A phenylalanine, its aromatic ring following a run of small glycine and alanine residues, marks the site considered here on the 8-oxo-dGTP diphosphatase of Bdellovibrio. The binder is a nanobody with three binding loops, CDR1 to CDR3. Every structure and every effect on binding described here is computed, not measured.

Target sequence: MTKQPVLVVAAVIQRQEDPEGRILVVRRGPDQSGAGFWEFPGGKVEAGEAPEQALAREITEELALNIRVHDLIGEVDFAYPSKTIRLRVYWASVKGGEDLVLTEHDDFRWQRAEEIDVMSLSAADRPFVEKILNGYGKR

Starting nanobody: EVQLVESGGGLVQPGRSLTLSCAASGFTVESEYMGWYRQAPGKQRELVAAIEFGGTAYADSVKGRFTISRDNAKNSIYLQMNSLRPEDTALYYCAANEDYLAKGEYWGQGTQVTVSS

Residues are numbered sequentially along each chain, not by an antibody scheme. Each candidate is made from the baseline, the best design so far, and compared with it.

## Positions 52 and 53

Q: What happens in CDR2 with aspartate in place of Glu52 and leucine in place of Phe53?

A: Predicted binding is reduced. In the baseline, Glu52 lies against target Phe37 and hydrogen-bonds to the Ala123 backbone, Phe53 meets target Phe78 and Ala123, and both bond through their backbones to target Arg126. The candidate cannot be placed reliably. Its smaller side chains may fall short of these partners, but neither mutation can be blamed alone.

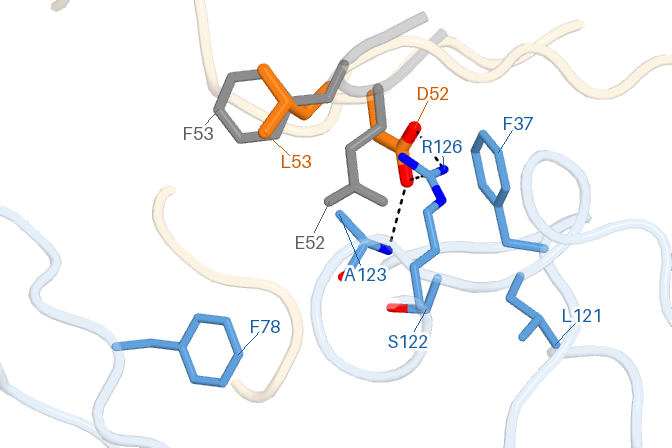
Aspartate in place of Glu52 and leucine in place of Phe53, with old side chains gray, new ones orange, and target residues including Phe37, Phe78, Ala123 and Arg126 blue. Each close-up shows one of several predicted models, with close polar atoms joined by dashes; some don't hold up in repeat predictions, and the text doesn't count them.

## Positions 52 and 105

Q: What about histidine in place of Glu52, with leucine in place of Glu105 in CDR3?

A: The modelled interface improves, and both mutations enter the baseline. His52 keeps the contacts with target Phe37 and Arg126 and trades Ala123 for Tyr80, so its ring may suit these aromatic neighbours. Binder Lys103 stops packing against target Asp31. Position 105 has no lasting contact before or after, though its share of the gain is unknown.

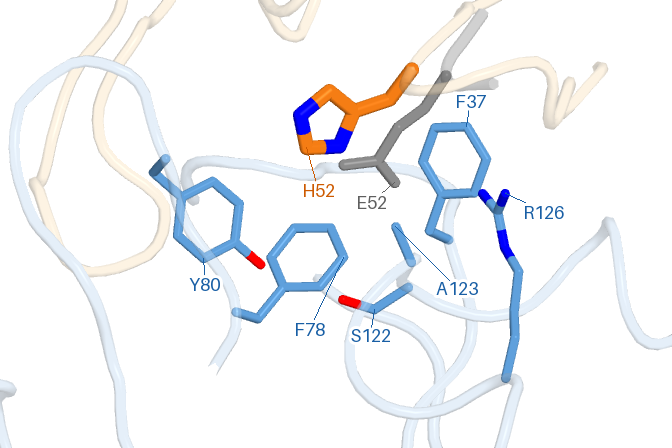
Histidine in place of Glu52, near target Phe37, Tyr80, Ala123 and Arg126.

## Position 102

Q: How does CDR3 take arginine in place of Ala102?

A: This mutation is predicted to diminish binding. Alanine only grazes target Ser33. Arginine forms a salt bridge with target Glu39 but also presses against target Arg28, and the nanobody shifts. Bringing two positive charges together may cost more than the bridge returns.

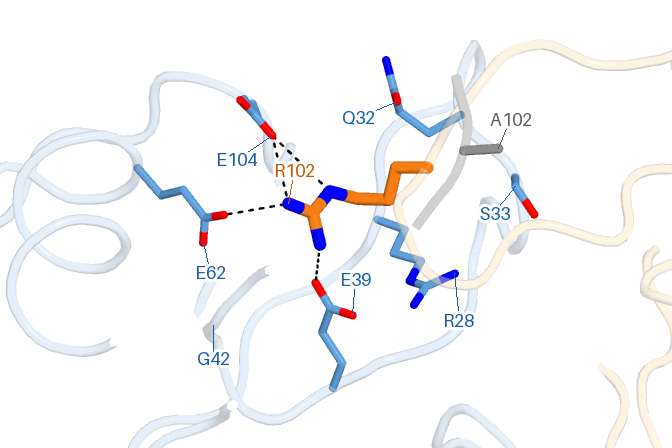
Arginine in place of Ala102, near target Arg28, Ser33 and Glu39, with the old binder laid onto the new pose.

## Position 31

Q: What does glycine in place of Ser31 do in CDR1?

A: Predicted binding is essentially unchanged, and serine stays. Either residue just brushes target Pro81, which suggests that the serine hydroxyl contributes little.

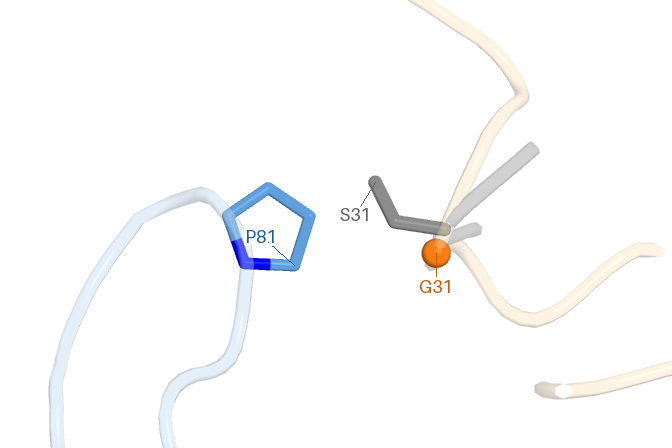
Glycine in place of Ser31, beside target Pro81.

## Position 53

Q: How does tryptophan in place of Phe53 fare in CDR2?

A: The candidate is less likely to bind, by the model. Tryptophan retains the contacts with target Phe78, Ala123 and Arg126, but both it and binder His52 lose touch with target Tyr80. The larger ring system seems to disturb an arrangement in which two binder residues share that tyrosine.

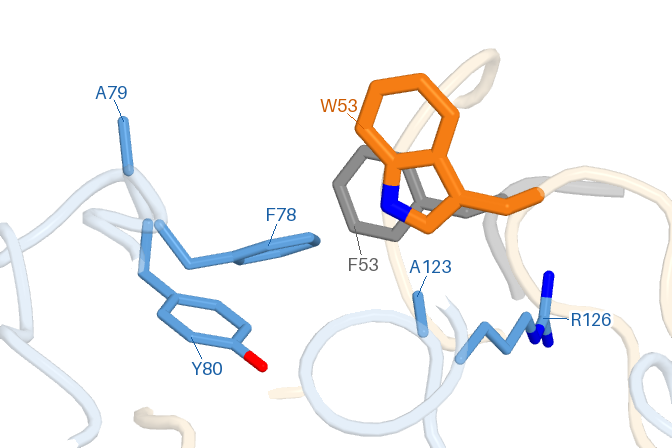
Tryptophan in place of Phe53, among target Phe78, Tyr80, Ala123 and Arg126.

## Position 98

Q: What follows from leucine in place of Glu98 in CDR3?

A: It is predicted to boost binding, and Leu98 is carried forward. Glutamate skims target Pro81 and Ser82, and leucine skims only Ser82, so the contacts do not explain the gain. An effect on the loop's shape or charge is possible.

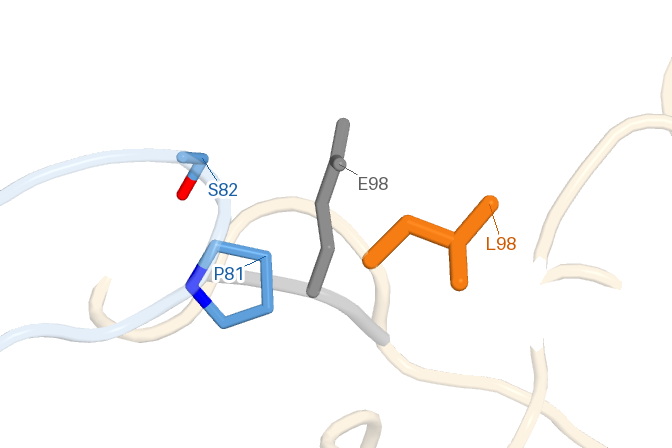
Leucine in place of Glu98, near target Pro81 and Ser82.

## Position 51

Q: What is the effect of methionine in place of Ile51 in CDR2?

A: The modelled interface is about as good as before, so the baseline keeps isoleucine. Both hydrophobic side chains make only glancing contact with target Phe37. Binder Leu101 picks up a contact with target Val6, without evident benefit.

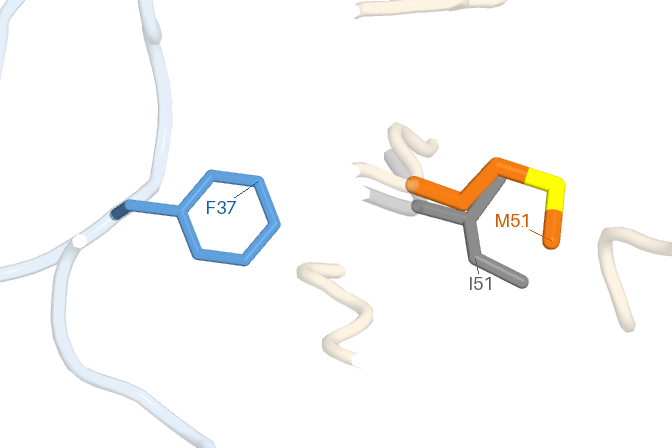
Methionine in place of Ile51, beside target Phe37.

## Position 50

Q: And leucine in place of Ala50, one residue earlier in CDR2?

A: Predicted binding is sharply reduced. Alanine sits just within reach of target Ala35 and Phe37, while with leucine the model finds no convincing way to dock the nanobody. The light contact may reflect a tight space, with room for a methyl group but not a branched chain.

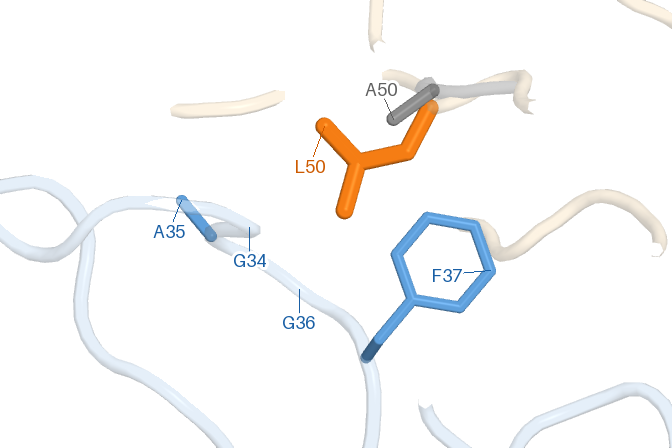
Leucine in place of Ala50, laid onto the earlier pose near target Gly34, Ala35, Gly36 and Phe37.

## Position 98 again

Q: How does tyrosine in place of Leu98 compare in CDR3?

A: The modelled interface deteriorates. Tyrosine, like leucine, hardly reaches target Ser82, but contacts change elsewhere. Binder Ser31 loses target Pro81, binder Tyr100 loses its hydrogen bond to target Ser122, and target Ile85 passes from binder Leu101 to Tyr100. The bulky ring may act indirectly, by rearranging its neighbours.

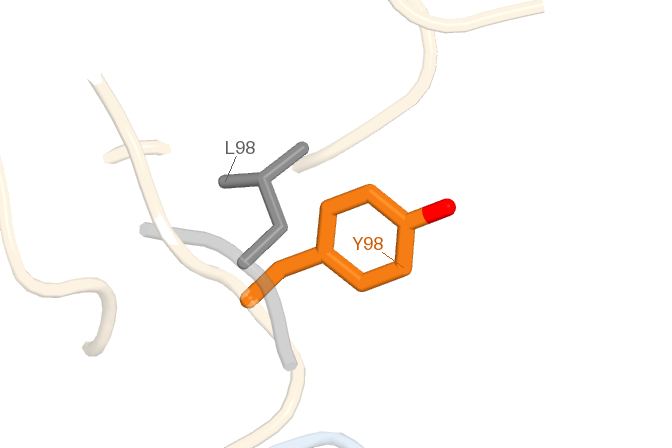
Tyrosine in place of Leu98, with no target residue close enough to be drawn.

## Position 56

Q: What comes of phenylalanine in place of Thr56 in CDR2?

A: Predicted binding stays about level, and threonine remains. Threonine lies at the fringe of target Phe37, Met119 and Ser120, and phenylalanine only brushes the first two. The added hydrophobic surface apparently finds nothing to settle against.

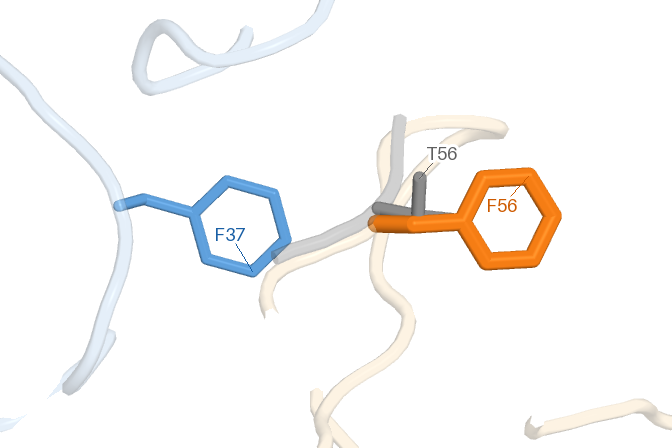
Phenylalanine in place of Thr56, near target Phe37.

## Position 33

Q: How does CDR1 respond to histidine in place of Tyr33?

A: By the model, this candidate is far less likely to bind. Tyrosine covers target Gly34, Ala35 and Phe37 and hydrogen-bonds to the Ala35 backbone. With histidine, no dependable pose emerges. Small residues leave the target's backbone accessible here, and the shorter ring probably cannot both cover it and reach the bond.

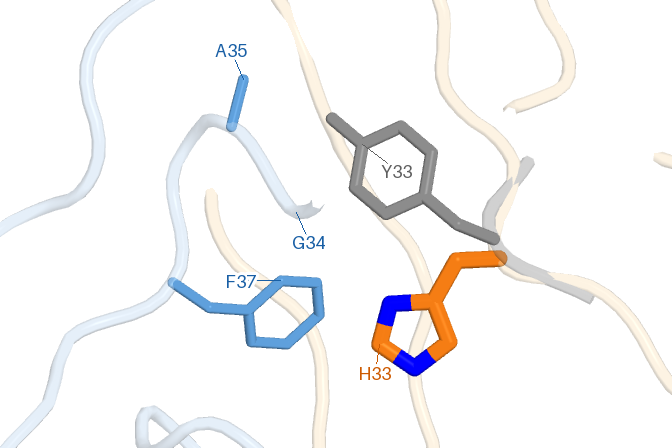
Histidine in place of Tyr33, laid onto the earlier pose beside target Gly34, Ala35 and Phe37.

## Positions 52 and 100

Q: What happens with tyrosine in place of His52 in CDR2 and proline in place of Tyr100 in CDR3?

A: The pair is predicted to diminish binding greatly. In the baseline, His52 contacts target Phe37, Tyr80 and Arg126, while Tyr100 rests on target Arg28, Gly34 and Tyr80 and hydrogen-bonds to Lys83 and Ser122. The candidate has no trustworthy pose, and this result alone cannot say which mutation is responsible.

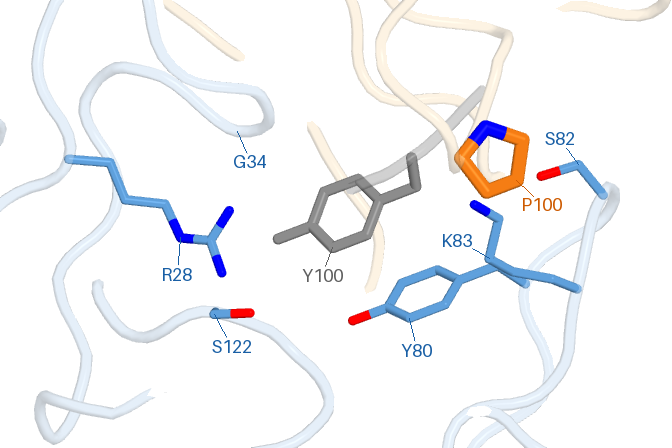
Proline in place of Tyr100, laid onto the earlier pose near target Arg28, Tyr80, Lys83 and Ser122.

## Position 100

Q: What does proline in place of Tyr100 do by itself?

A: Predicted binding is improved, and Pro100 joins the baseline. Proline gives up target Arg28, Gly34 and Ser122, nestles against Tyr80 and Lys83, and makes a backbone hydrogen bond to target Ser33. Binder Asn97 and Asp99 also gain bonds to that serine, and binder Leu101 reaches target Val6.

Proline restricts the backbone and may hold CDR3 in a shape that suits this surface. The result also points to Tyr52 as the liability in the previous candidate, perhaps because of its size.

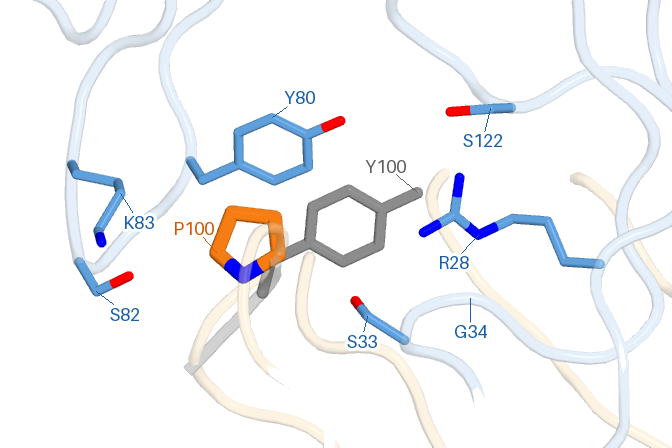
Proline in place of Tyr100, with target Arg28, Ser33, Tyr80, Lys83 and Ser122.

## Position 54

Q: What about aspartate in place of Gly54 in CDR2?

A: The modelled interface deteriorates badly. Glycine scarcely meets target Met119, yet aspartate leaves the nanobody's placement uncertain. So faint a contact does not explain the loss. The loop may need a backbone turn that glycine allows, or may have no room for a charged side chain.

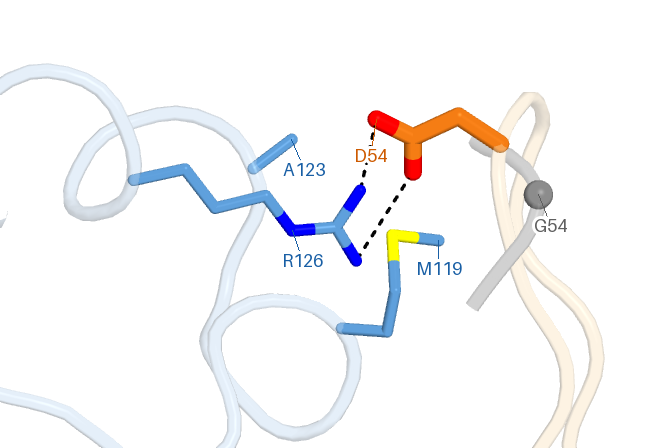
Aspartate in place of Gly54, near target Met119, Ala123 and Arg126.

## Position 99

Q: How does tyrosine in place of Asp99 fare in CDR3?

A: Predicted binding is greatly reduced. Aspartate forms a salt bridge with target Lys83 and a backbone hydrogen bond to target Ser33, whereas the candidate cannot be docked with confidence. A neutral ring cannot replace the charge pair, and its bulk may add to the cost.

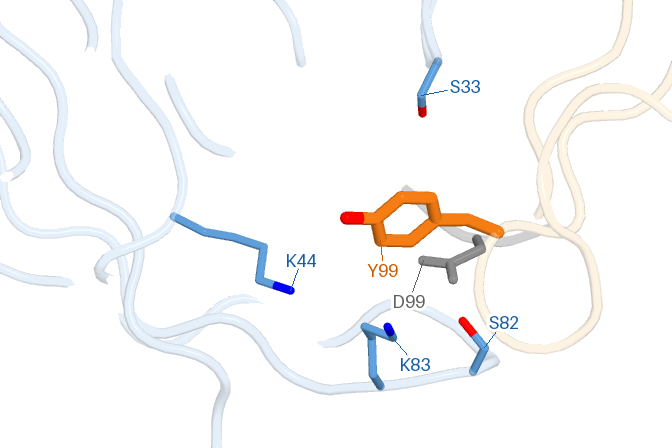
Tyrosine in place of Asp99, laid onto the earlier pose near target Ser33, Lys44, Ser82 and Lys83.

## Position 55

Q: What results from tryptophan in place of Gly55 in CDR2?

A: The model makes this candidate less likely to bind. Tryptophan leans on target Met119 and Arg126, which glycine hardly reaches. However, binder Phe53 loses its backbone bond to target Arg126, binder Asp99 loses its bond to target Ser33, and binder Leu101 leaves target Lys44. The new packing appears not to repay these losses.

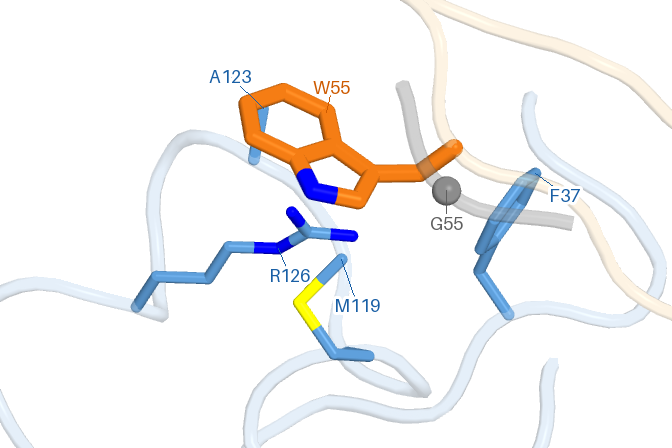
Tryptophan in place of Gly55, among target Phe37, Met119, Ala123 and Arg126.

## Position 52

Q: What does aspartate in place of His52 do in CDR2?

A: It is predicted to diminish binding severely. Histidine lies against target Phe37 and Tyr80, and with aspartate no credible pose is found. Charge alone is an unlikely explanation, since the starting design docks with glutamate here. Aspartate may be too short to pack well, while holding its charge close to the aromatic rings.

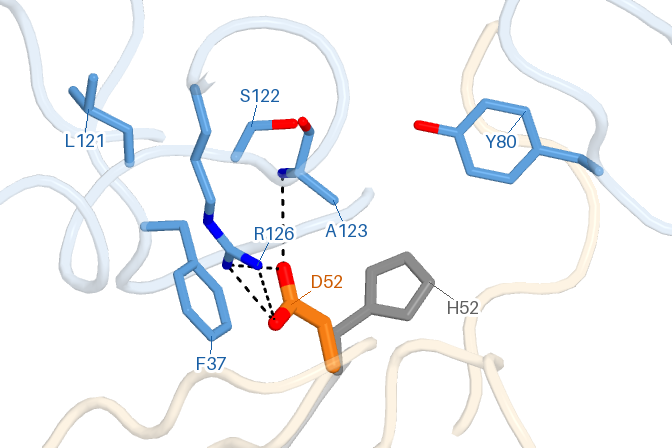
Aspartate in place of His52, near target Phe37, Tyr80, Ala123 and Arg126.

## What this target wants

The best design carries histidine in place of Glu52, leucine in place of Glu98, proline in place of Tyr100 and leucine in place of Glu105. Its predicted binding is much improved over the start, and its interface is modelled with moderate confidence.

Final nanobody: EVQLVESGGGLVQPGRSLTLSCAASGFTVESEYMGWYRQAPGKQRELVAAIHFGGTAYADSVKGRFTISRDNAKNSIYLQMNSLRPEDTALYYCAANLDPLAKGLYWGQGTQVTVSS

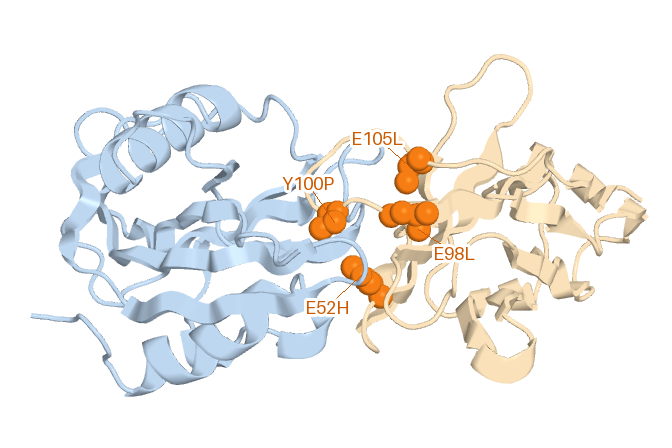
The whole final complex, with the target pale blue, the binder pale orange, and side chains that differ from the start as orange spheres.

The predictions favor rings of well-matched size around the target's Phe37, Phe78 and Tyr80. On the binder, that means tyrosine at 33, which also bonds to the target's Ala35 backbone, histidine at 52 and phenylalanine at 53. Nearby, they favor keeping Ala50, Gly54 and Gly55 small, however little these touch the target.

In CDR3, they favor aspartate at 99 to pair with target Lys83 and proline at 100, both joining Asn97 in hydrogen bonds to target Ser33. Binder Leu101 adds hydrophobic packing against target Val6 and Ile85, though no alternative is tested. Leucine is preferred to glutamate or tyrosine at 98, while positions 31, 51 and 56 each tolerate the one mutation tried.

The predictions argue against aspartate or tyrosine at 52, histidine at 33, arginine at 102 beside the target's Arg28, and added bulk at 53 or 55 that costs existing contacts.